The target was an Hpt domain protein from Gammaproteobacteria: MSHIDTQLLQQYIDMLGLAGIEESVRAFHNVIPDYMEALETNLLAKDSGGFRKQAHKIKGACRSIGFKRLATEMEYFEKAPWSWPEVTQKVASWDSKYQEDRALLDTWLQQAGNG

The starting binder was an antibody Fv: VH: QVQLQQSGPGLVKPSGTLSLTCAVSGASISIMTFDSWVRQSPGRGLEWIGGILHIFFTAYSPSLKSRVTMSVDQPKNQFSLHLTSVTAADTAVYYCARLEGGNEYWGQGTLVTVSS VL: DIQLTQSPSSLSVSVGDRVTITCRASQAISKYLAWYQQKPGKAPKLLLYALDKLASGVPSRFSGSGSGTDFTLTISSLQPEDFATYYCQHQDGGSFFGGGTKVEIK

Modelled complex:
Amino acid sequence: MSHIDTQLLQQYIDMLGLAGIEESVRAFHNVIPDYMEALETNLLAKDSGGFRKQAHKIKGACRSIGFKRLATEMEYFEKAPWSWPEVTQKVASWDSKYQEDRALLDTWLQQAGNG
Amino acid sequence: QVQLQQSGPGLVKPSGTLSLTCAVSGASISIMTFDSWVRQSPGRGLEWIGGILHIFFTAYSPSLKSRVTMSVDQPKNQFSLHLTSVTAADTAVYYCARLEGGNEYWGQGTLVTVSS
Amino acid sequence: DIQLTQSPSSLSVSVGDRVTITCRASQAISKYLAWYQQKPGKAPKLLLYALDKLASGVPSRFSGSGSGTDFTLTISSLQPEDFATYYCQHQDGGSFFGGGTKVEIK
């Protein structure tokens, strides 16, 4: 149910400082559109191997900054016996999930900086 | 069970490039990792060289920034340090370190001597 | 650049003594200050992080305090295994170590 791994993020903030974590989150937001475009290219080409490899890459990126729900969906794209109609629907709705979880993370980071 | 094993040459010629690799072993399904290099010499104590928080954020020591790069080889679970244009002042013990799952793990250290 | 100056650079003490080591920053820094212990021939070992949080397995005789530019590591009652060199570190995006404080047997 948790979208964001805040316990792990807090441990990393405590050990590495907030500024480094904020830069990492900013870097993620800057590259994720290109990563998703590559995923969509594989989807349009019906390239299952390429699609699964790109999903693996996005999964790693999501896990690295605590996007648990988004990482779980990418693991499904990477490993599950899905169909093309199914993943087309999920990819089409991905941006709304991303924007929701981004807002949660951004809000949480602002509060962590005040603590 | 995470273990860091360092490798790389212990002798480097002046003006050459110091290159070290840190191989990480032990089954870990970490969500976040921070990989870093630190060096230590008798005259300067501990000196942070740089770190990578996953592959998205890299920071280097301001004094070394123009000569240092770090890289990650994710398939091999390895990260590397390259320091160019070395002089005798770069002679030190070099350590790699990884923060993973809230725990900090260190390599064994590698003495690198810069000498003709 | 932030510089961290530790004092004293060395001290001679006896088992059971209260030991205080200071770390002064050249400008105000955040609470993300750590302390490391290092014994000869070994990698540094994290003692404290985020000012006053004990790393896993570190005895409670180690404590940290401070703010702004002045930070302190305290060992309430020195034990034989505590003879070592201690370093402060600030990490908040970039990182800097202090010059170290060697704690020696008297």

The site lay on the target's helices. The heavy chain met a largely hydrophobic surface including L8, Y12, L16, F28 and A61, while the light chain covered the stretch from I13 to A19. Binder residues are prefixed H: or L: and numbered sequentially along each chain; target residues have no prefix. All structures and binding effects were predicted by computation, and none was measured. Each design was compared with the template, the best design up to that point.

## Design 1

H:M32P/H:L53F/H:L99V changed three residues around Y12. H:M32 in CDR-H1 also touched L8 and S64, H:L53 in CDR-H2 met only Y12, and H:L99 in CDR-H3 reached M15 and L16. Predicted binding was improved, and this became the template. The phenylalanine extended to L16, I21 and S24, while proline preserved the old contacts, including a backbone hydrogen bond to Y12, and valine kept the same neighbors. Fuller hydrophobic coverage by the ring may have helped, although no swap was tested alone.

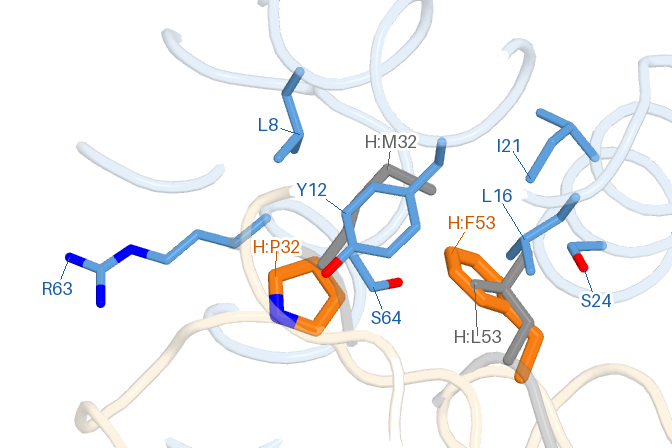
H:M32P/H:L53F near L8, Y12, L16 and S64, with old side chains gray, new ones orange and target residues blue. Only one of the repeated predictions is pictured each time, with dashes for its possible hydrogen bonds; the text follows the consensus of the predictions, so the two can differ.

## Design 2

L:Q91S/L:G93V altered CDR-L3, where the glutamine rested against L16 and the glycine skirted L16, A19 and G20. The calculation strongly disfavored the pair, and the template stood. Serine hydrogen-bonded to the M15 backbone but gave up L16, and valine met A19. Lost cover over L16, or strain from replacing a flexible glycine, could have been responsible.

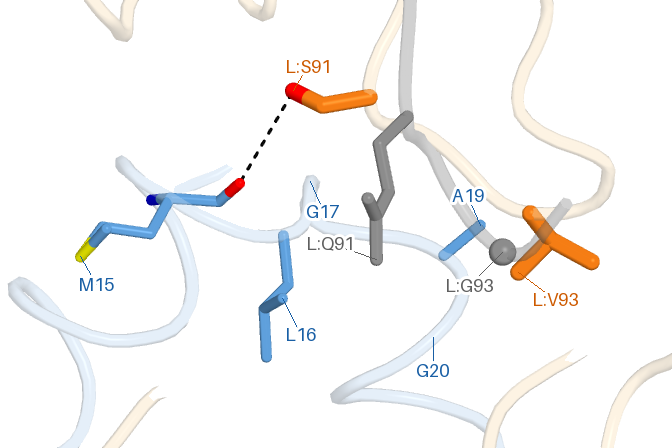
L:Q91S/L:G93V beside M15, L16, A19 and G20.

## Design 3

In H:H54G/H:G102T, the CDR-H2 histidine had touched S64 and hydrogen-bonded to the G60 backbone, and the CDR-H3 glycine had only grazed Q11 and M15. This design was favored by the calculation and became the template. Threonine now lay against Q11 and M15. The histidine's hydrogen bond disappeared, but H:F53 gained S64 and H:F56 gained S64 and I65, suggesting that the extra room let both rings settle closer.

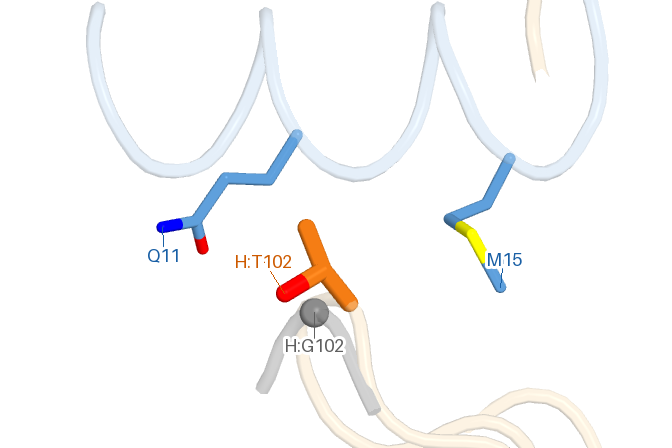
H:G102T beside Q11 and M15.

## Design 4

H:F56S/L:A50N replaced a CDR-H2 ring nestled among S24, A27, F28, V31, A61, S64 and I65, and a CDR-L2 alanine touching D14. Predicted binding was reduced, so neither swap was kept. Asparagine added a hydrogen bond to D14, but serine made only glancing contact with A27, F28 and V31. The new bond probably could not compensate for vacating a hydrophobic pocket.

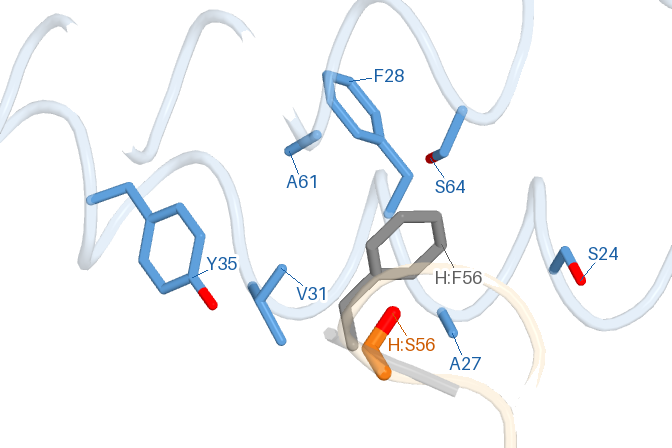
H:F56S among A27, F28, V31 and A61.

## Design 5

H:P32W/H:V99Y put large aromatics at two positions flanking Y12; the proline also touched L8 and S64, and the valine M15. Predicted binding fell sharply, and the design was dropped. Tryptophan retained L8 and the backbone hydrogen bond, and tyrosine retained M15, but neither lay against Y12. H:F56 also lost S64 and I65. The space around Y12 may have been too tight for these rings.

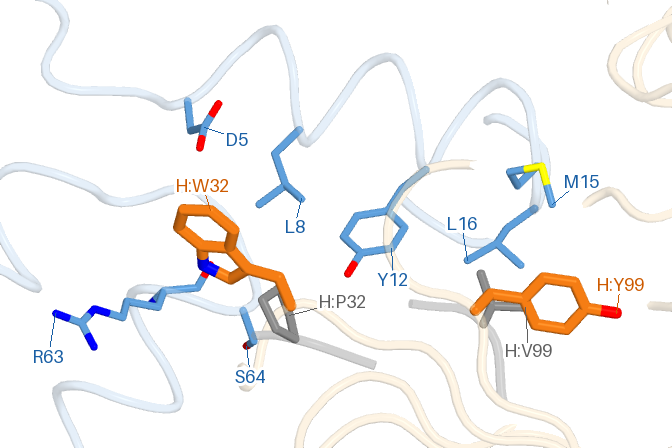
H:P32W/H:V99Y around L8, Y12 and M15.

## Design 6

H:F56K/H:F57N/L:G93Y exchanged the pocket phenylalanine, its neighbor lying along E23, S24 and A27, and the lightly engaged CDR-L3 glycine. The combination was heavily disfavored by the calculation and was discarded. Lysine ended up near the like-charged K57, and asparagine scarcely reached the helix. Tyrosine made hydrogen bonds to L16, G20 and S24, although L:D92 lost its bond to L18. Losing both phenylalanines and adding repulsion probably outweighed the new bonds.

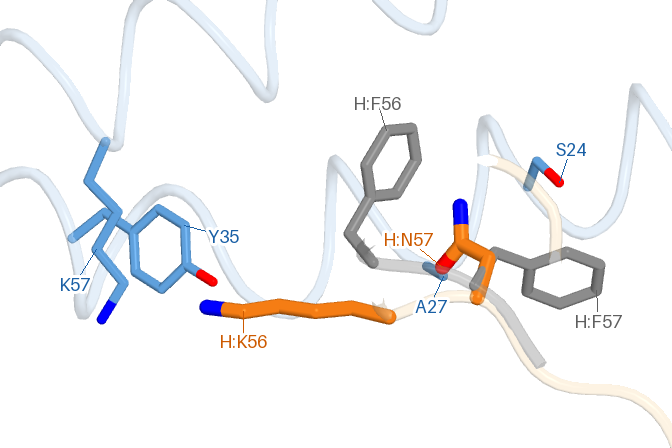
H:F56K/H:F57N near S24, A27, Y35 and K57, with the template superimposed on the new pose.

## Design 7

H:F57V/H:V99I/H:T102V replaced the ring along E23, S24 and A27, the valine against Y12 and M15, and the threonine against Q11 and M15. The calculation disfavored this set, leaving the template in place. Isoleucine kept the same partners, but H:V102 lost M15 and H:V57 merely brushed E23. The swaps were all to hydrophobic residues, so the likely problem was reach and shape.

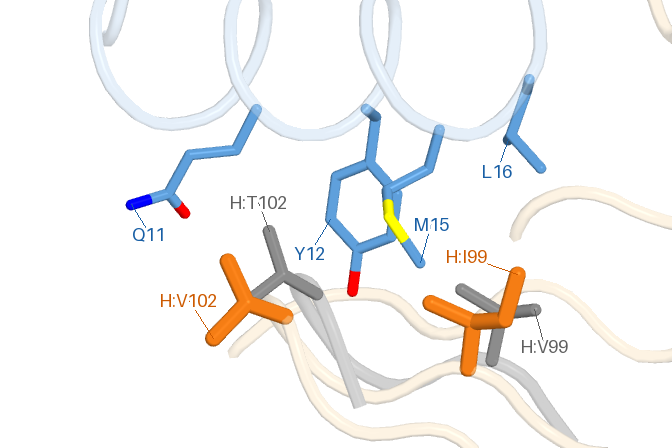
H:V99I/H:T102V beside Q11, Y12 and M15.

## Design 8

H:E100G/H:T102M changed a CDR-H3 glutamate with marginal contact to Y12 and the threonine touching Q11 and M15. Predicted binding was essentially unchanged, and the template was retained. Glycine remained marginal, while methionine held Q11 but not M15. Unless the effects canceled, neither the glutamate side chain nor this M15 contact mattered much.

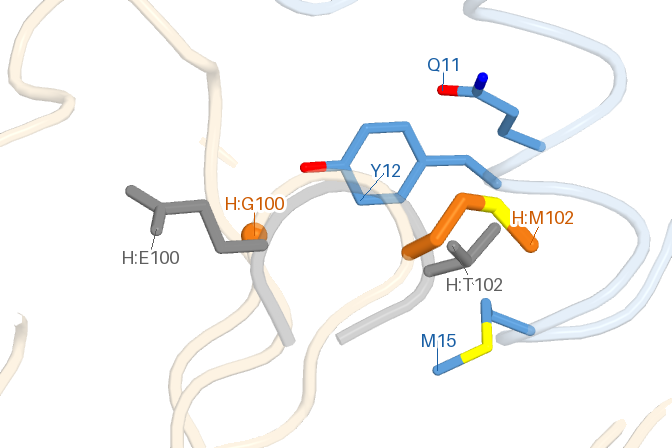
H:E100G/H:T102M near Q11, Y12 and M15.

## Design 9

H:I55R/H:E104Y/L:Y32P involved an isoleucine touching Y35 and K57, a glutamate at the fringe of M15, and the CDR-L1 tyrosine spanning I13, D14, G17 and L18. Predicted binding was greatly reduced, and the swaps were abandoned. Arginine found no stable partner, H:Y104 stayed peripheral, and proline touched only G17. A new salt bridge from L:K53 to D14 apparently could not offset the surface left uncovered.

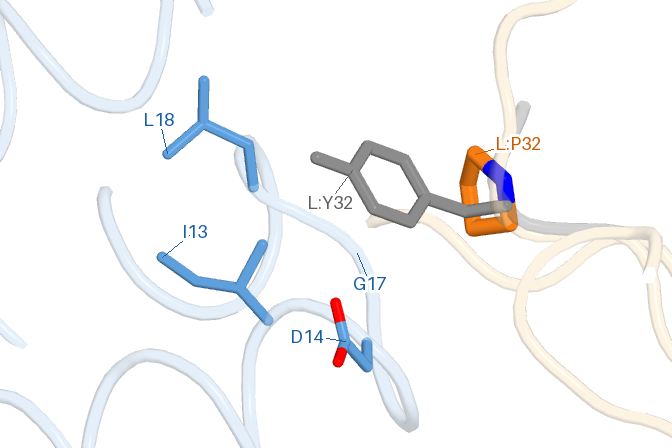
L:Y32P beside I13, D14, G17 and L18.

## Design 10

H:F53R/H:V99F removed the ring contacting Y12, L16, S24 and S64, along with the valine against Y12 and M15. The calculation favored the template, which was kept. Arginine offered only a hydrogen bond to the S64 backbone, a poor exchange, presumably, for covering nonpolar surface. H:F99 held M15 but lost Y12, as tyrosine had in design 5, again suggesting that a ring fitted badly there.

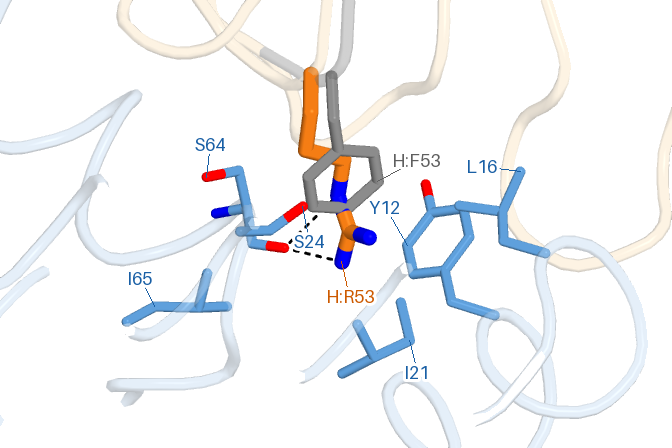
H:F53R near Y12, L16, S24 and S64.

## Design 11

H:F56S/H:F57V/L:Y49K replaced the adjacent CDR-H2 rings, one in the F28 pocket and one along E23 to A27, and a framework tyrosine touching D14 and M15. A large reduction in predicted binding followed, and the template stayed. Serine hardly met A61, and valine touched A61 instead of the old helix face. Lysine formed no salt bridge with D14 and lost M15. The combined loss of aromatic surface was the likely cause.

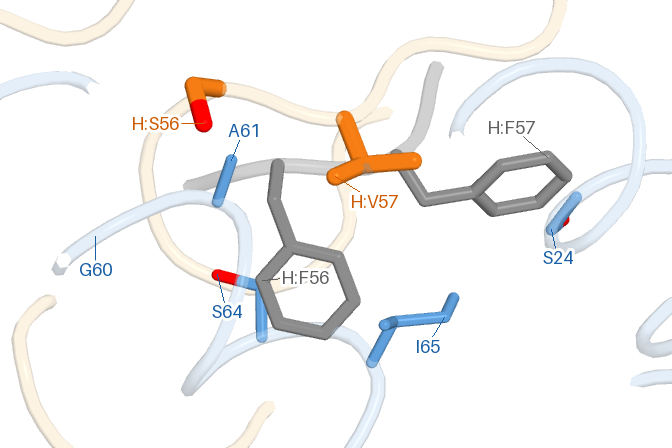
H:F56S/H:F57V near S24, A61, S64 and I65, with the template superimposed on the new pose.

## Design 12

H:G101Y/L:Y49F changed a CDR-H3 glycine whose backbone hydrogen-bonded to Y12, and the framework tyrosine against D14 and M15. Predicted binding improved, making this the template. H:Y101 kept the backbone bond and laid its ring against L8, Q11 and Y12, while L:F49 preserved both contacts without a hydroxyl. The newly covered helix surface offered the simplest explanation, though the swaps were made together.

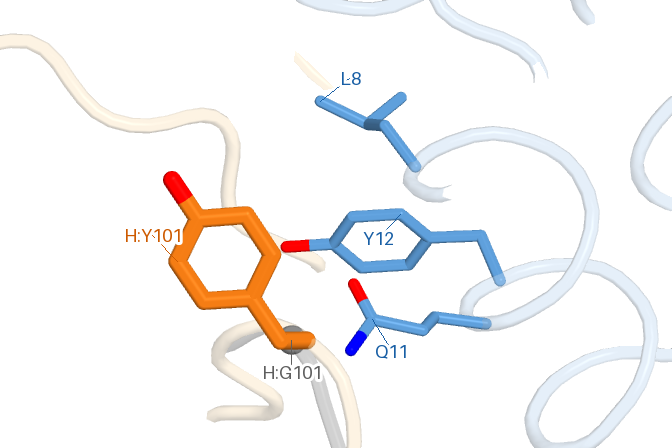
H:G101Y beside L8, Q11 and Y12.

## Design 13

H:F57V/H:E100Q/L:Y32Q altered the ring along E23 to A27, the glutamate on the edge of Y12, and the tyrosine spanning I13 to L18. This design was strongly disfavored by the calculation and went no further. H:Q100 stayed marginal, valine only skimmed E23 and S24, and L:Q32 kept just G17. H:F53 also lost L16 and S64. Removing a broad side chain from each flank may have loosened the whole fit.

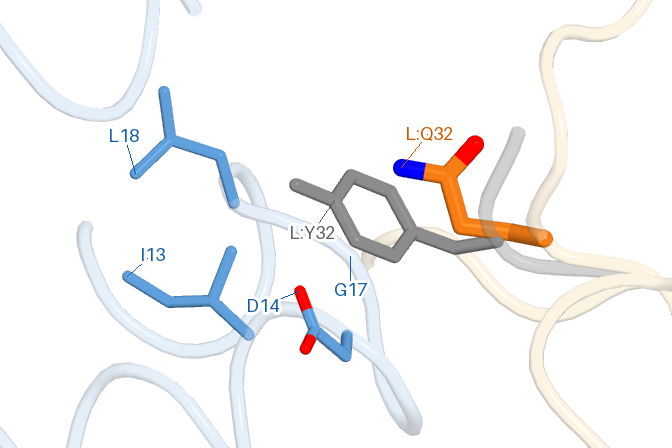
L:Y32Q beside I13, D14, G17 and L18.

## Design 14

H:F57L/L:Y32F made conservative swaps at the same two flanking rings, which met E23 to A27 and I13 to L18, respectively. Predicted binding dropped steeply, so the template remained. L:F32 kept all the tyrosine's partners, and leucine traded A27 for G20, while H:I55 lost K57 and H:F56 lost S24 and I65. These modest shifts did not explain so large an effect, and either swap could have caused it.

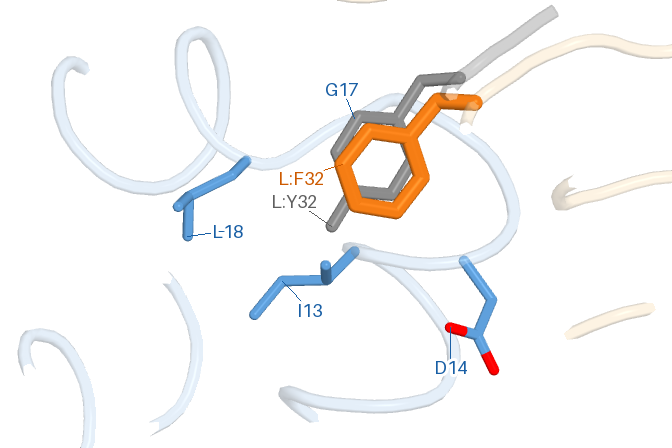
L:Y32F beside I13, D14, G17 and L18.

## Design 15

H:Y101G/L:Q91H returned the tyrosine against L8, Q11 and Y12 to glycine and replaced the glutamine on L16. The pair was disfavored by the calculation and was not adopted. Glycine retained only the backbone bond to Y12. Histidine kept L16 and hydrogen-bonded to the M15 backbone, but L:D92 lost its bonds to the L18 and A19 backbone. Both the missing ring and the disturbed CDR-L3 could have contributed.

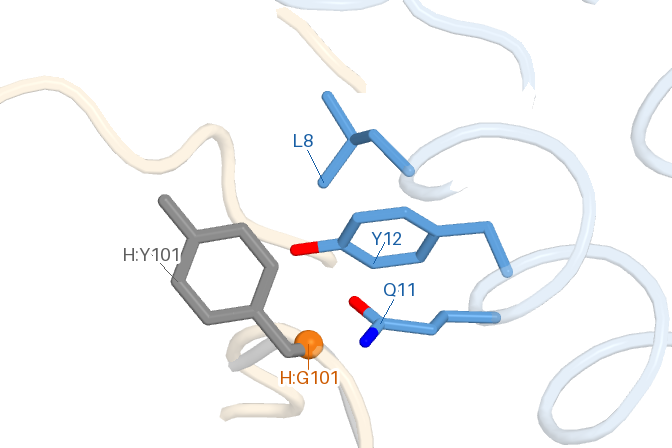
H:Y101G beside L8, Q11 and Y12.

## What the predictions favored

Design 12 was the best overall, with a confidently modeled interface and predicted binding much improved over the start. It carried H:M32P/H:L53F/H:H54G/H:L99V/H:G101Y/H:G102T/L:Y49F.

Its sequence was: VH: QVQLQQSGPGLVKPSGTLSLTCAVSGASISIPTFDSWVRQSPGRGLEWIGGIFGIFFTAYSPSLKSRVTMSVDQPKNQFSLHLTSVTAADTAVYYCARVEYTNEYWGQGTLVTVSS VL: DIQLTQSPSSLSVSVGDRVTITCRASQAISKYLAWYQQKPGKAPKLLLFALDKLASGVPSRFSGSGSGTDFTLTISSLQPEDFATYYCQHQDGGSFFGGGTKVEIK

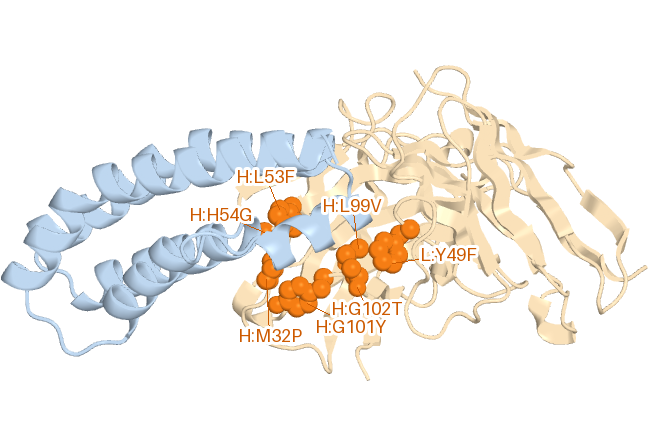
The whole final complex, with the target pale blue, the binder pale orange and side chains differing from the start as orange spheres.

The predictions favored broad, well-fitted hydrophobic contact. H:F56 filled the pocket by F28, A61 and I65, H:F53 bridged Y12 and L16, and H:Y101 covered L8, Q11 and Y12. On the flanks, every design that replaced H:F57 or L:Y32 was disfavored, even with similar side chains. Compact residues suited H:32 and H:99 beside Y12, and glycine at H:54 seemed to make room for neighboring rings. H:100 and H:102 appeared more tolerant.

In the light chain, the favored arrangement had an aromatic at L:49 over D14 and M15, L:Q91 against L16, glycine at L:93, and L:D92 hydrogen-bonded to the backbone of L18 and A19. Because swaps always came in groups, these individual preferences remained inferences. The calculations argued against bulky rings at H:32 and H:99, positive charge near K57, and giving up aromatic coverage for new hydrogen bonds or salt bridges.